Side-chain requirements of a nanobody interface with LuxU

A largely helical surface that mixes hydrophobic and polar groups sets a binder two tasks: covering the former while replacing any hydrogen bonds to water that the latter lose. The site examined here, on the phosphorelay protein LuxU from Vibrio, was of this kind. All structures and changes in binding described below were computed, and none was measured.

Target sequence: MAESYLELTKLEQLKVQVGEAMFPTLLGLFKQELNEYREQLVGGDAEQIGRICHAIKGSAPSFGAKPLTQLATEMDLLFKSGRKEELQQQVPQLLEMLSNTEQGVNKLL

Starting nanobody: QVQLVESGGGLVQAGGSLRLSCAASGFTDSILFMGWYRQAPGKEREFVAAIQRSNGNTYYADSVKGRFTISRDNAKNTVYLQMNSLKPEDTAVYYCAVIIRDPRRGGALTIYWGQGTQVTVSS

Structure prediction before any mutation:
């Protein structure tokens, strides 16, 4: 369900902050961002995976995507620690999390 | 970072007009929306109007539709708010804001605020 991948209280805070008129457009931009990350992860090396995890840590919290943020934070630590094999092993879970988060956004659009 | 310079506020009688402007500098290619918010004494800050950089689409709060018009000058990274048919309830500090994908924060959606300009509408 959408609420397991997106914090509704954070989404309400964002809607109040930016206004109801713009909120669906911002959700759409976040959805596009998630899809682009999934595409970039296909065949990506450790440097690309690390850049994507850093980007997710920056963007996802504003949309209340807590499980995605937590996973990206853990993977960013693996990258910064030079643990490239462990980082690569987490990519399937990240792809699944990105997909589940995007589905949550879709239910709100 | 983005810097915002607002102008155009003041005192006006009900039914009058004012034009606000806001010039943005800094990560201007990363700006998604430019807009205006307002805060009356003792109230929460509320959305007034915004314009999307990529396509020029405009967004308005219901309370200002038909009276306020937002526009921009792309070359100057400047947004304008034309306020007509002003009412005493429009009295507030008006803040310019931009919503950006901040390249220093990995593309995170970030709102930057101006310092505000006072609009006072008397009866």
């Amino acid at each position: 369900m959408a609420e397991s991948y997106l914090e509704l209280t954070k989404l309400e805070q964002l809607k109040v902050q930016v206004g109801e008129a713009m909120f669906p457009t911002l959700l759409g931009l976040f959805k596009q961002e998630l899809n682009e990350y999934r595409e970039q992860l296909v065949g990506g090396d450790a440097e690309q995976i690390g850049r994507i995890c850093h980007a997710i840590k920056g963007s996802a919290p504003s949309f209340g995507a807590k499980p995605l943020t937590q996973l990206a934070t853990e993977m960013d630590l693996l990258f910064k620690s030079g643990r490239k094999e462990e980082l690569q092993q987490q990519v399937p879970q990240l792809l699944e999390m990105l997909s589940n988060t995007e589905q949550g956004v879709n239910k709100l659009l | 970072q983005v810097q915002l310079v607002e102008s155009g506020g003041g005192l006006v009688q009900a039914g009058g007009s004012l034009r606000l402007s806001c010039a943005a500098s800094g990560f201007t290619d990363s700006i998604l929306f430019m807009g205006w918010y307002r805060q009356a004494p003792g109230k929460e800050r509320e959305f007034v109007a915004a314009i999307q950089r990529s396509n020029g689409n405009t967004y308005y709060a219901d309370s200002v539709k038909g009276r306020f018009t937002i526009s921009r000058d792309n070359a100057k990274n400047t947004v304008y708010l034309q306020m007509n048919s002003l009412k005493p309830e429009d009295t507030a500090v008006y803040y310019c804001a931009v919503i950006i994908r901040d390249p220093r924060r990995g593309g995170a959606l970030t709102i930057y605020w101006g310092q505000g300009t006072q609009v006072t509408v008397s009866s």

Residues were numbered sequentially along each chain, not by an antibody scheme. At the start, binder residues F33, Y37, F47, A50, Y59, I99 and I111 gathered around the target stretch from Q17 to L26, while R101, A108 and L109 of CDR3 reached target E33, G58 and F63, respectively. Each mutant was made from, and compared with, the best design so far, called the parent sequence.

For the first mutant, F33->Y, G106->T and I111->M, predicted binding was greatly weakened relative to the parent sequence. F33 of CDR1 had rested against target M22, T25 and L26. In CDR3, I111 had covered target Q17 and V18, and G106 had only grazed the surface. The mutant could not be placed reliably, so contacts could not explain the loss.

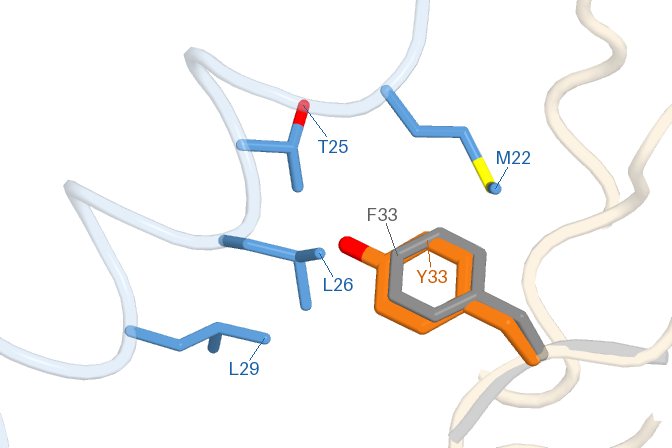
F33->Y laid onto the earlier pose near target M22, T25, L26 and L29, with the old side chain gray, the new one orange and target residues blue. Dashes in these pictures mark polar contacts in a single prediction; the discussion ignores those that don't recur across predictions.

With A50->S and Y59->Q introduced in CDR2, the predicted affinity rose sharply. S50 touched target M22 as the alanine had. Y59 had lain against target A21 and M22 and hydrogen bonded to T25; glutamine kept the bond to T25 and added one to the A21 backbone. A flexible amide may have suited these polar groups better than a bulky ring, although neither swap was tested alone. This mutant became the parent sequence.

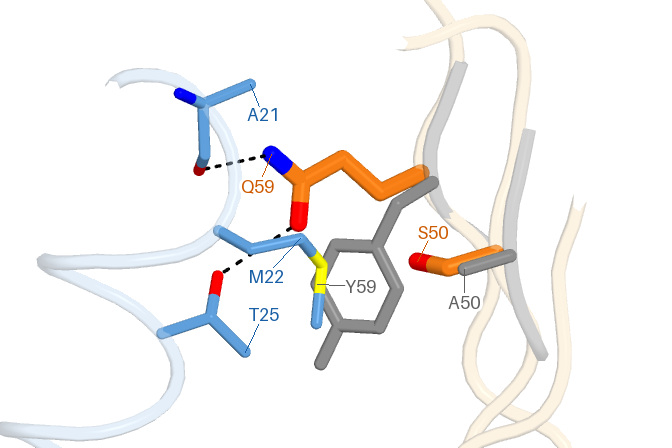
Y59->Q and A50->S near target A21, M22 and T25, with the old binder laid onto the new pose.

The CDR3 swaps R101->H, G107->N and A108->Q were, by prediction, probably a neutral change. The salt bridge from R101 to target E33 gave way to a histidine hydrogen bond, with added contact at target S59. N107 settled against target G58, and Q108 remained peripheral. The charge pair thus appeared replaceable, but the swaps were not carried forward.

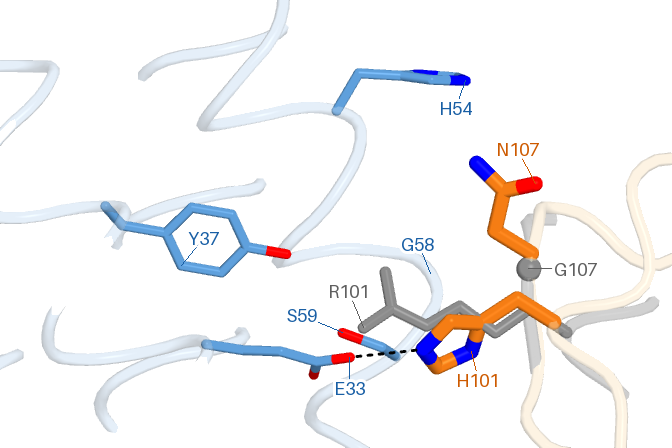
R101->H and G107->N with target E33, H54, G58 and S59.

With F33->V, R101->K and A108->H, the modelled association seemed to deteriorate. Lysine preserved the salt bridge to target E33, and H108 gained hydrogen bonds to target G58 and S62. Valine, however, reached only target M22, losing the ring's contacts with T25 and L26. That lost coverage plausibly outweighed the gains in CDR3.

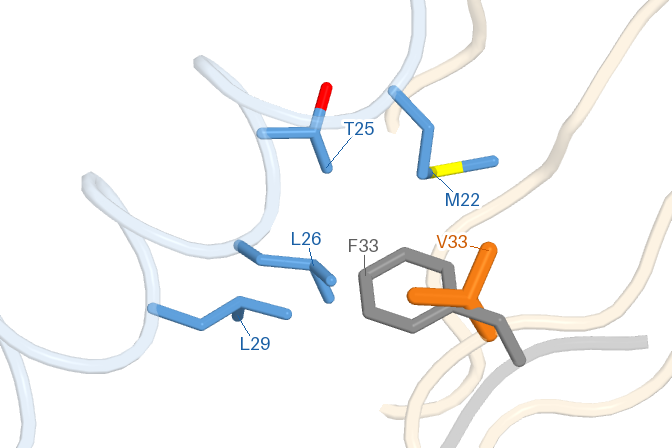
F33->V beside target M22, T25, L26 and L29.

With F33->L, L109->K and I111->W installed, the nanobody was expected to prove a far inferior binder. In the parent sequence, L109 sat against target L14, S62 and F63, whereas I111 made only light contact. No dependable arrangement emerged for the mutant. Placing a charge near those hydrophobic target residues may have been costly, but so may the other size changes.

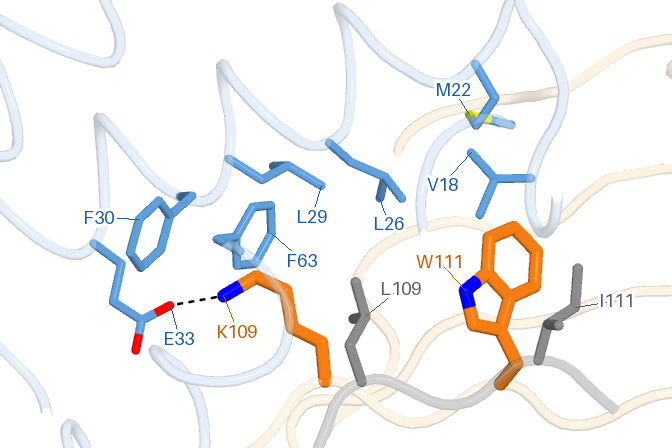
L109->K and I111->W with target V18, M22, L26 and F63.

For F33->I with S50->Y, computed binding was much weaker than that of the parent sequence. Isoleucine, like valine, retained only target M22. Y50 formed a hydrogen bond to target T25, but the binder shifted, and Q59 lost its bonds to target A21 and T25. A large residue at position 50 may have displaced the neighbouring glutamine from its partners.

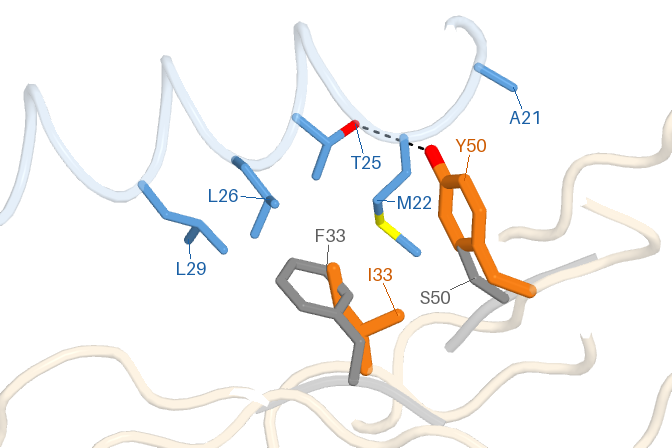
F33->I and S50->Y near target A21, M22, T25 and L26.

Once S50->A, R53->K and Q59->Y were introduced, the predicted affinity fell steeply. Binder position 53 had no lasting target contact before or after. The restored tyrosine leaned on target A21 and M22 without the glutamine's hydrogen bonds, and binder L109 lost its backbone bond to target S62. This near reversal of the earlier CDR2 swaps supported the value of S50 and Q59 as a pair.

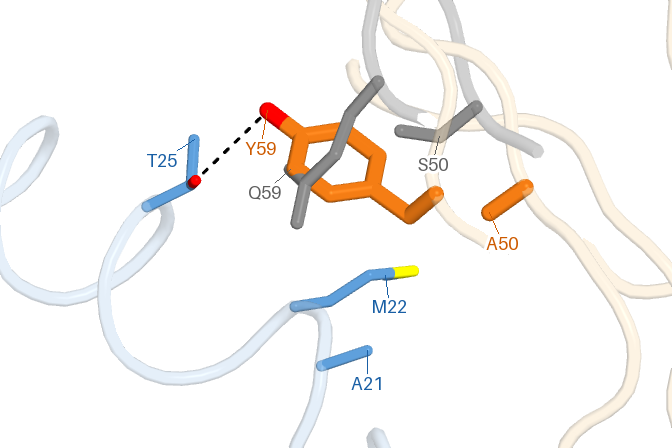
Q59->Y and S50->A beside target A21, M22 and T25.

The mutant carrying F33->W and G106->Q was predicted to be a much worse binder. Tryptophan met target M22, T25 and L29 but no longer L26, while Q106 merely brushed target G58. The binder moved, and its framework residue Y37 left target V18 for A21, M22 and T25. The larger ring perhaps could not fit without disturbing the framework contacts.

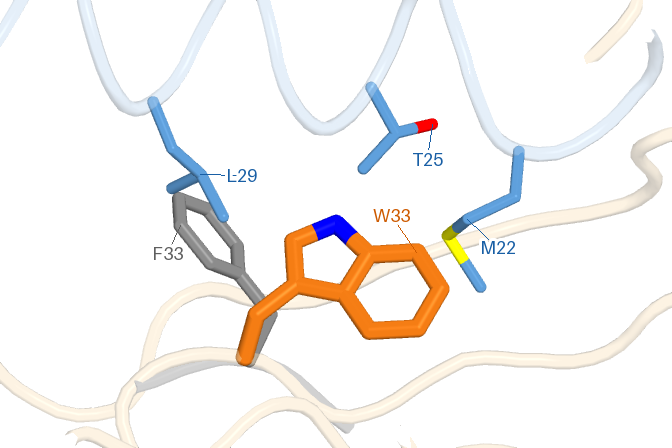
F33->W near target M22, T25 and L29, with the old binder laid onto the new pose.

With Q59->L and I99->A, the computed association seemed to deteriorate severely. Leucine's side chain could not supply the hydrogen bonds that Q59 had made to target A21 and T25, and alanine lacked the reach that had brought I99 to target L26. Either loss could have mattered, but the modelled complex was too uncertain to tell.

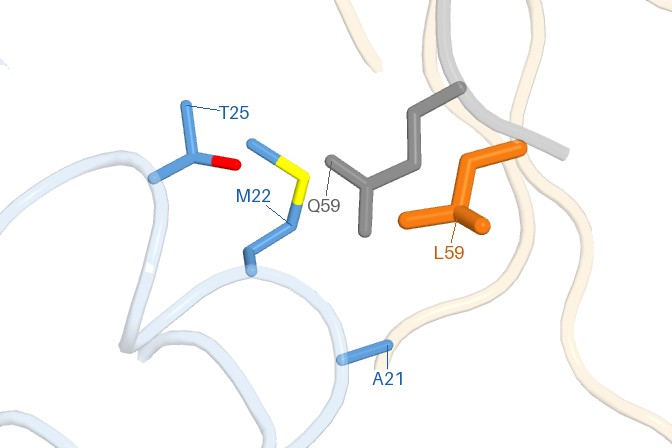
Q59->L with target A21, M22 and T25.

With S30->N, I100->A and R101->Y installed, the nanobody was expected to prove a superior binder. Tyrosine replaced the salt bridge to target E33 with a hydrogen bond and also lay against target E33 and S59. Combining a polar tip with a broad ring was a plausible source of the gain. Binder positions 30 and 100 made no persistent target contact, though they may have influenced loop shape. All three swaps entered the parent sequence.

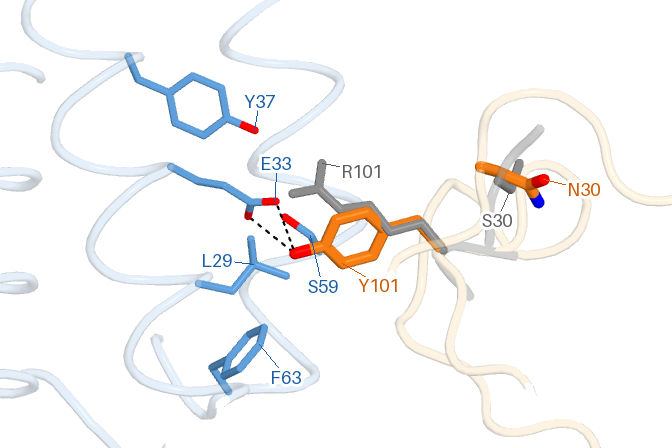
R101->Y and S30->N with target L29, E33, S59 and F63.

For L32->V, I99->M and Y101->N, predicted binding was greatly weakened relative to this new parent sequence. L32 of CDR1 had touched target L29, and I99 had touched target L26. Asparagine was probably too short to span target E33 and S59 as tyrosine did, although no trustworthy placement was obtained to check this.

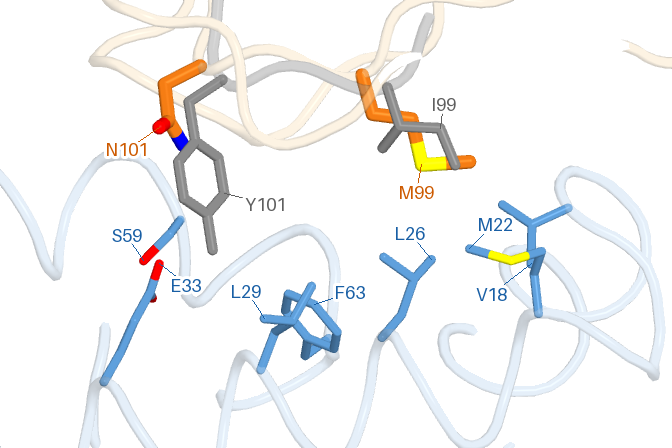
Y101->N and I99->M among target M22, L26, E33 and S59.

With L32->D and I111->V introduced, the modelled affinity fell sharply. Aspartate gave up the contact with target L29, and valine kept target Q17 but lost V18. Binder Y101 also ceased to lie against target E33. Both swaps withdrew contact from hydrophobic target residues, which new contacts elsewhere apparently did not offset.

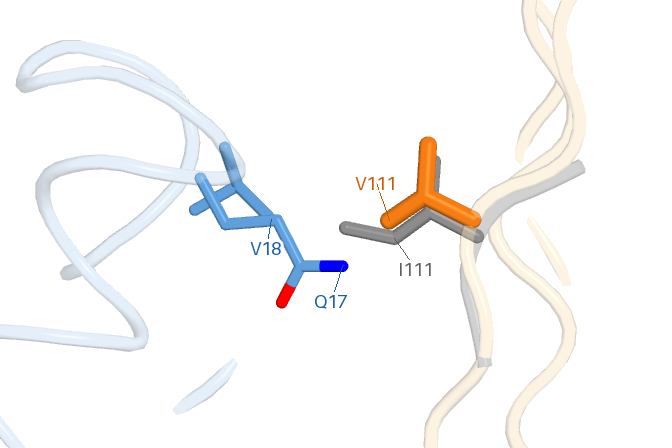
I111->V beside target Q17 and V18.

The swaps I99->L and L109->I gave what was predicted to be a much worse binder. L99 kept target L26 and added V18, while I109 retained target L14 and F63 and added a backbone hydrogen bond to Q17. Binder Y101 lost its close fit against target E33, but otherwise the contacts did not explain so large a penalty from exchanging isomers.

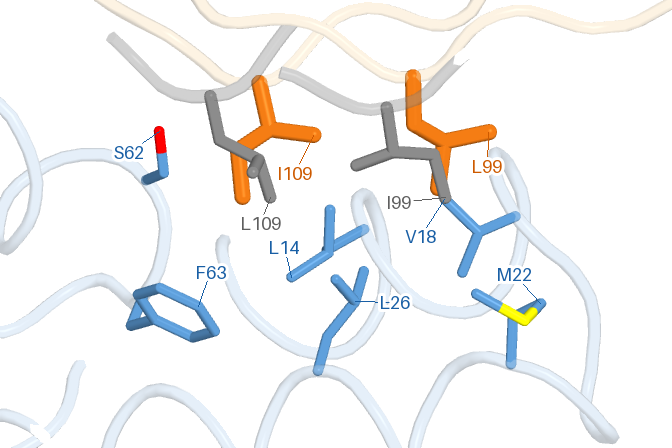
L109->I and I99->L with target L14, V18, L26, S62 and F63.

With S50->A, Q59->Y and I111->V, the predicted association seemed to deteriorate greatly. A50 still met target M22, but Y59 rested on target T25 without the glutamine's hydrogen bonds, and V111 again fell short of target V18. These losses echoed earlier mutants, though their shares could not be separated.

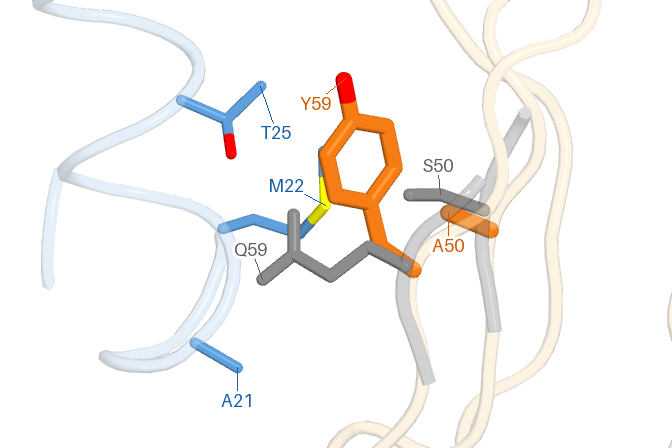
Q59->Y and S50->A near target A21, M22 and T25.

With L32->E, S50->I and I111->R installed, the nanobody was expected to prove far inferior. E32 lost target L29, and I50 met target T25 and L29 instead of M22. R111 bonded to the backbone of target V18, while binder Y37 lost its own bond there. The binder had shifted, drawing F33 off target M22 and T25, perhaps to accommodate the added charge and bulk.

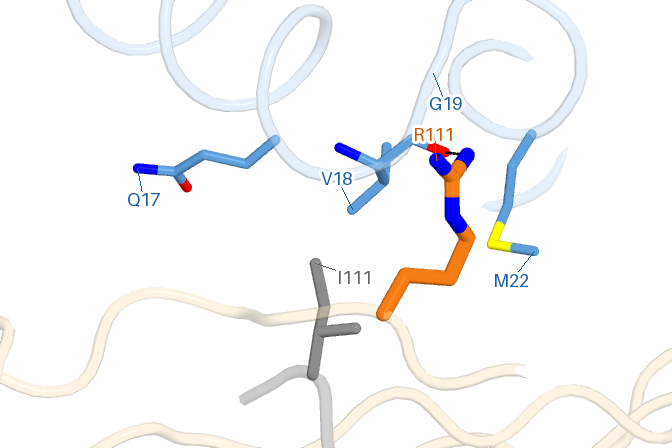
I111->R with target Q17, V18, G19 and M22.

For L32->Y with Y101->G, computed binding was far weaker than that of the parent sequence. Y32 maintained contact with target L29, but glycine left nothing to engage target E33 or S59, and binder L109 exchanged target L14 for L26. Removal of the ring at position 101 was the likelier cause, although it was not isolated.

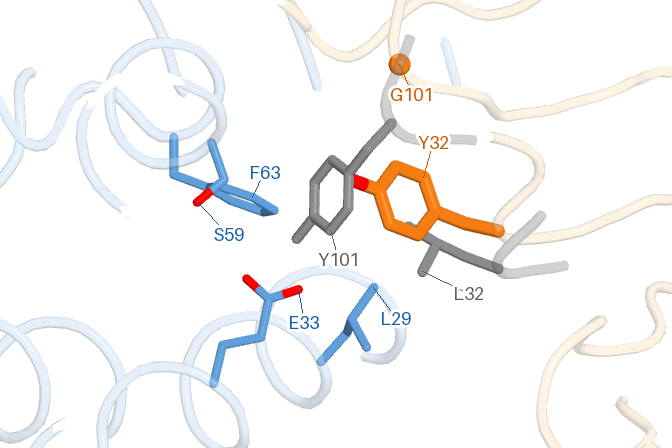
Y101->G and L32->Y near target L29, E33, S59 and F63.

When Q59->Y and Y101->R were introduced, the predicted affinity dropped steeply. Arginine recovered the salt bridge to target E33 but not the ring's contact with S59, and Y59 touched only target A21. Binder L32 also parted from target L29, and F33 from target L26. Keeping S50 was apparently not enough to compensate for these two reversions.

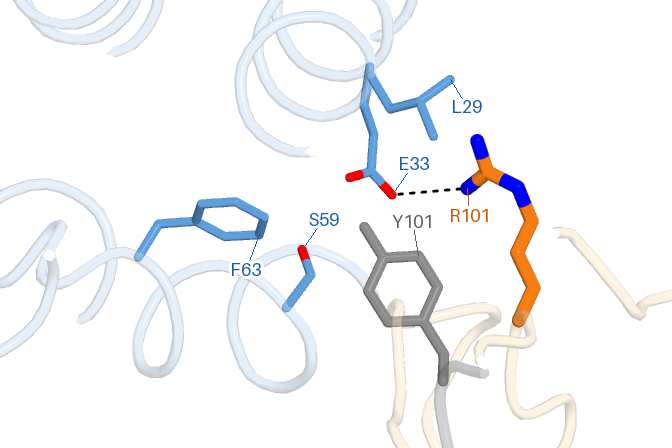
Y101->R beside target L29, E33, S59 and F63.

The combination of Q59->I, G106->S and G107->S was modelled as a much worse binder. Both serines stayed at the fringe of the interface, like the glycines before them. Isoleucine touched target A21 and T25 without hydrogen bonding, and binder S50 lost target M22. This suggested that nonpolar contact at position 59 was a poor substitute for the amide.

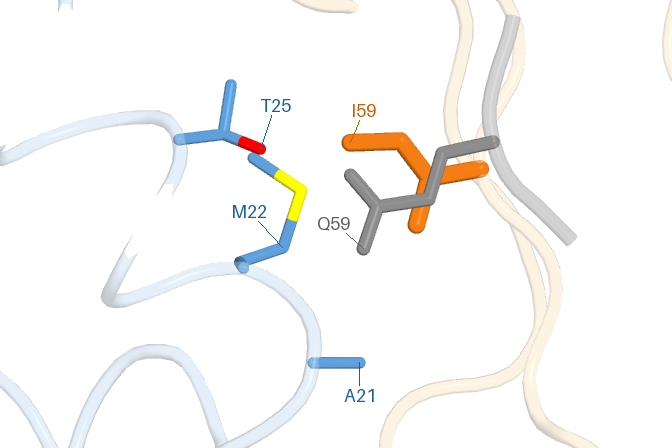
Q59->I with target A21, M22 and T25.

With F33->R, Y101->H and L109->T, the computed association seemed to deteriorate severely. No credible bound geometry was found. Histidine at position 101 had been tolerated earlier, albeit in place of arginine, so suspicion fell more on the polar replacements for F33, which had covered target M22 and L26, and L109, which had covered target L14 and F63.

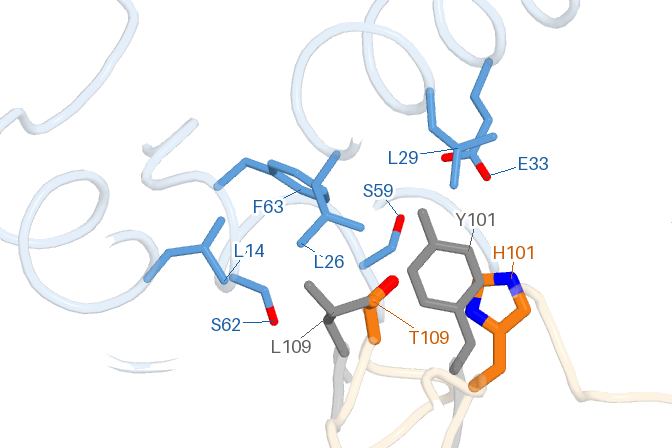
L109->T and Y101->H laid onto the earlier pose near target L14, E33, S59, S62 and F63.

The best design overall was therefore the tenth mutant, which carried S30->N, A50->S, Y59->Q, I100->A and R101->Y relative to the start. It was predicted to bind far better than the starting nanobody, and its interface was modelled with confidence.

Final nanobody: QVQLVESGGGLVQAGGSLRLSCAASGFTDNILFMGWYRQAPGKEREFVASIQRSNGNTQYADSVKGRFTISRDNAKNTVYLQMNSLKPEDTAVYYCAVIAYDPRRGGALTIYWGQGTQVTVSS

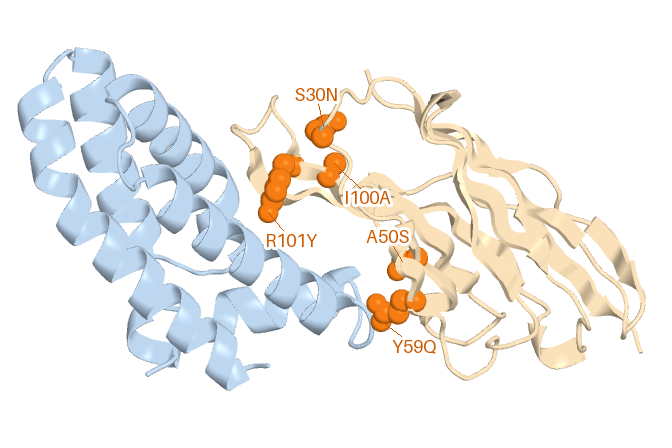
The final complex, with the target pale blue, the binder pale orange and side chains that differ from the start as orange spheres.

The predictions favored a binder with closely fitted hydrophobic side chains: F33 over target M22, T25 and L26, L32 at target L29, I99 at target L26, L109 at target L14 and F63, and I111 at target Q17 and V18. The framework took part through F47, against target A21 and M22, and Y37, bonded to the backbone of target V18, though neither was varied. Around these, the predictions favored neutral polar residues, namely a small S50 together with Q59 bonding to target A21 and T25, and an aromatic Y101 engaging target E33 and S59. Backbone hydrogen bonds joined binder A108 and L109 to target G58 and S62.

Mutants were disfavored when they resized the ring at binder position 33, put charge at 32, 33, 109 or 111, enlarged position 50, removed the amide at 59 or placed a small residue at 101. Even conservative exchanges among the aliphatic contacts fared poorly. Because every mutant combined swaps, these preferences remained inferences, but together they pointed to preserving the shape of the hydrophobic contacts and offering uncharged hydrogen-bonding groups to the polar sites beside them.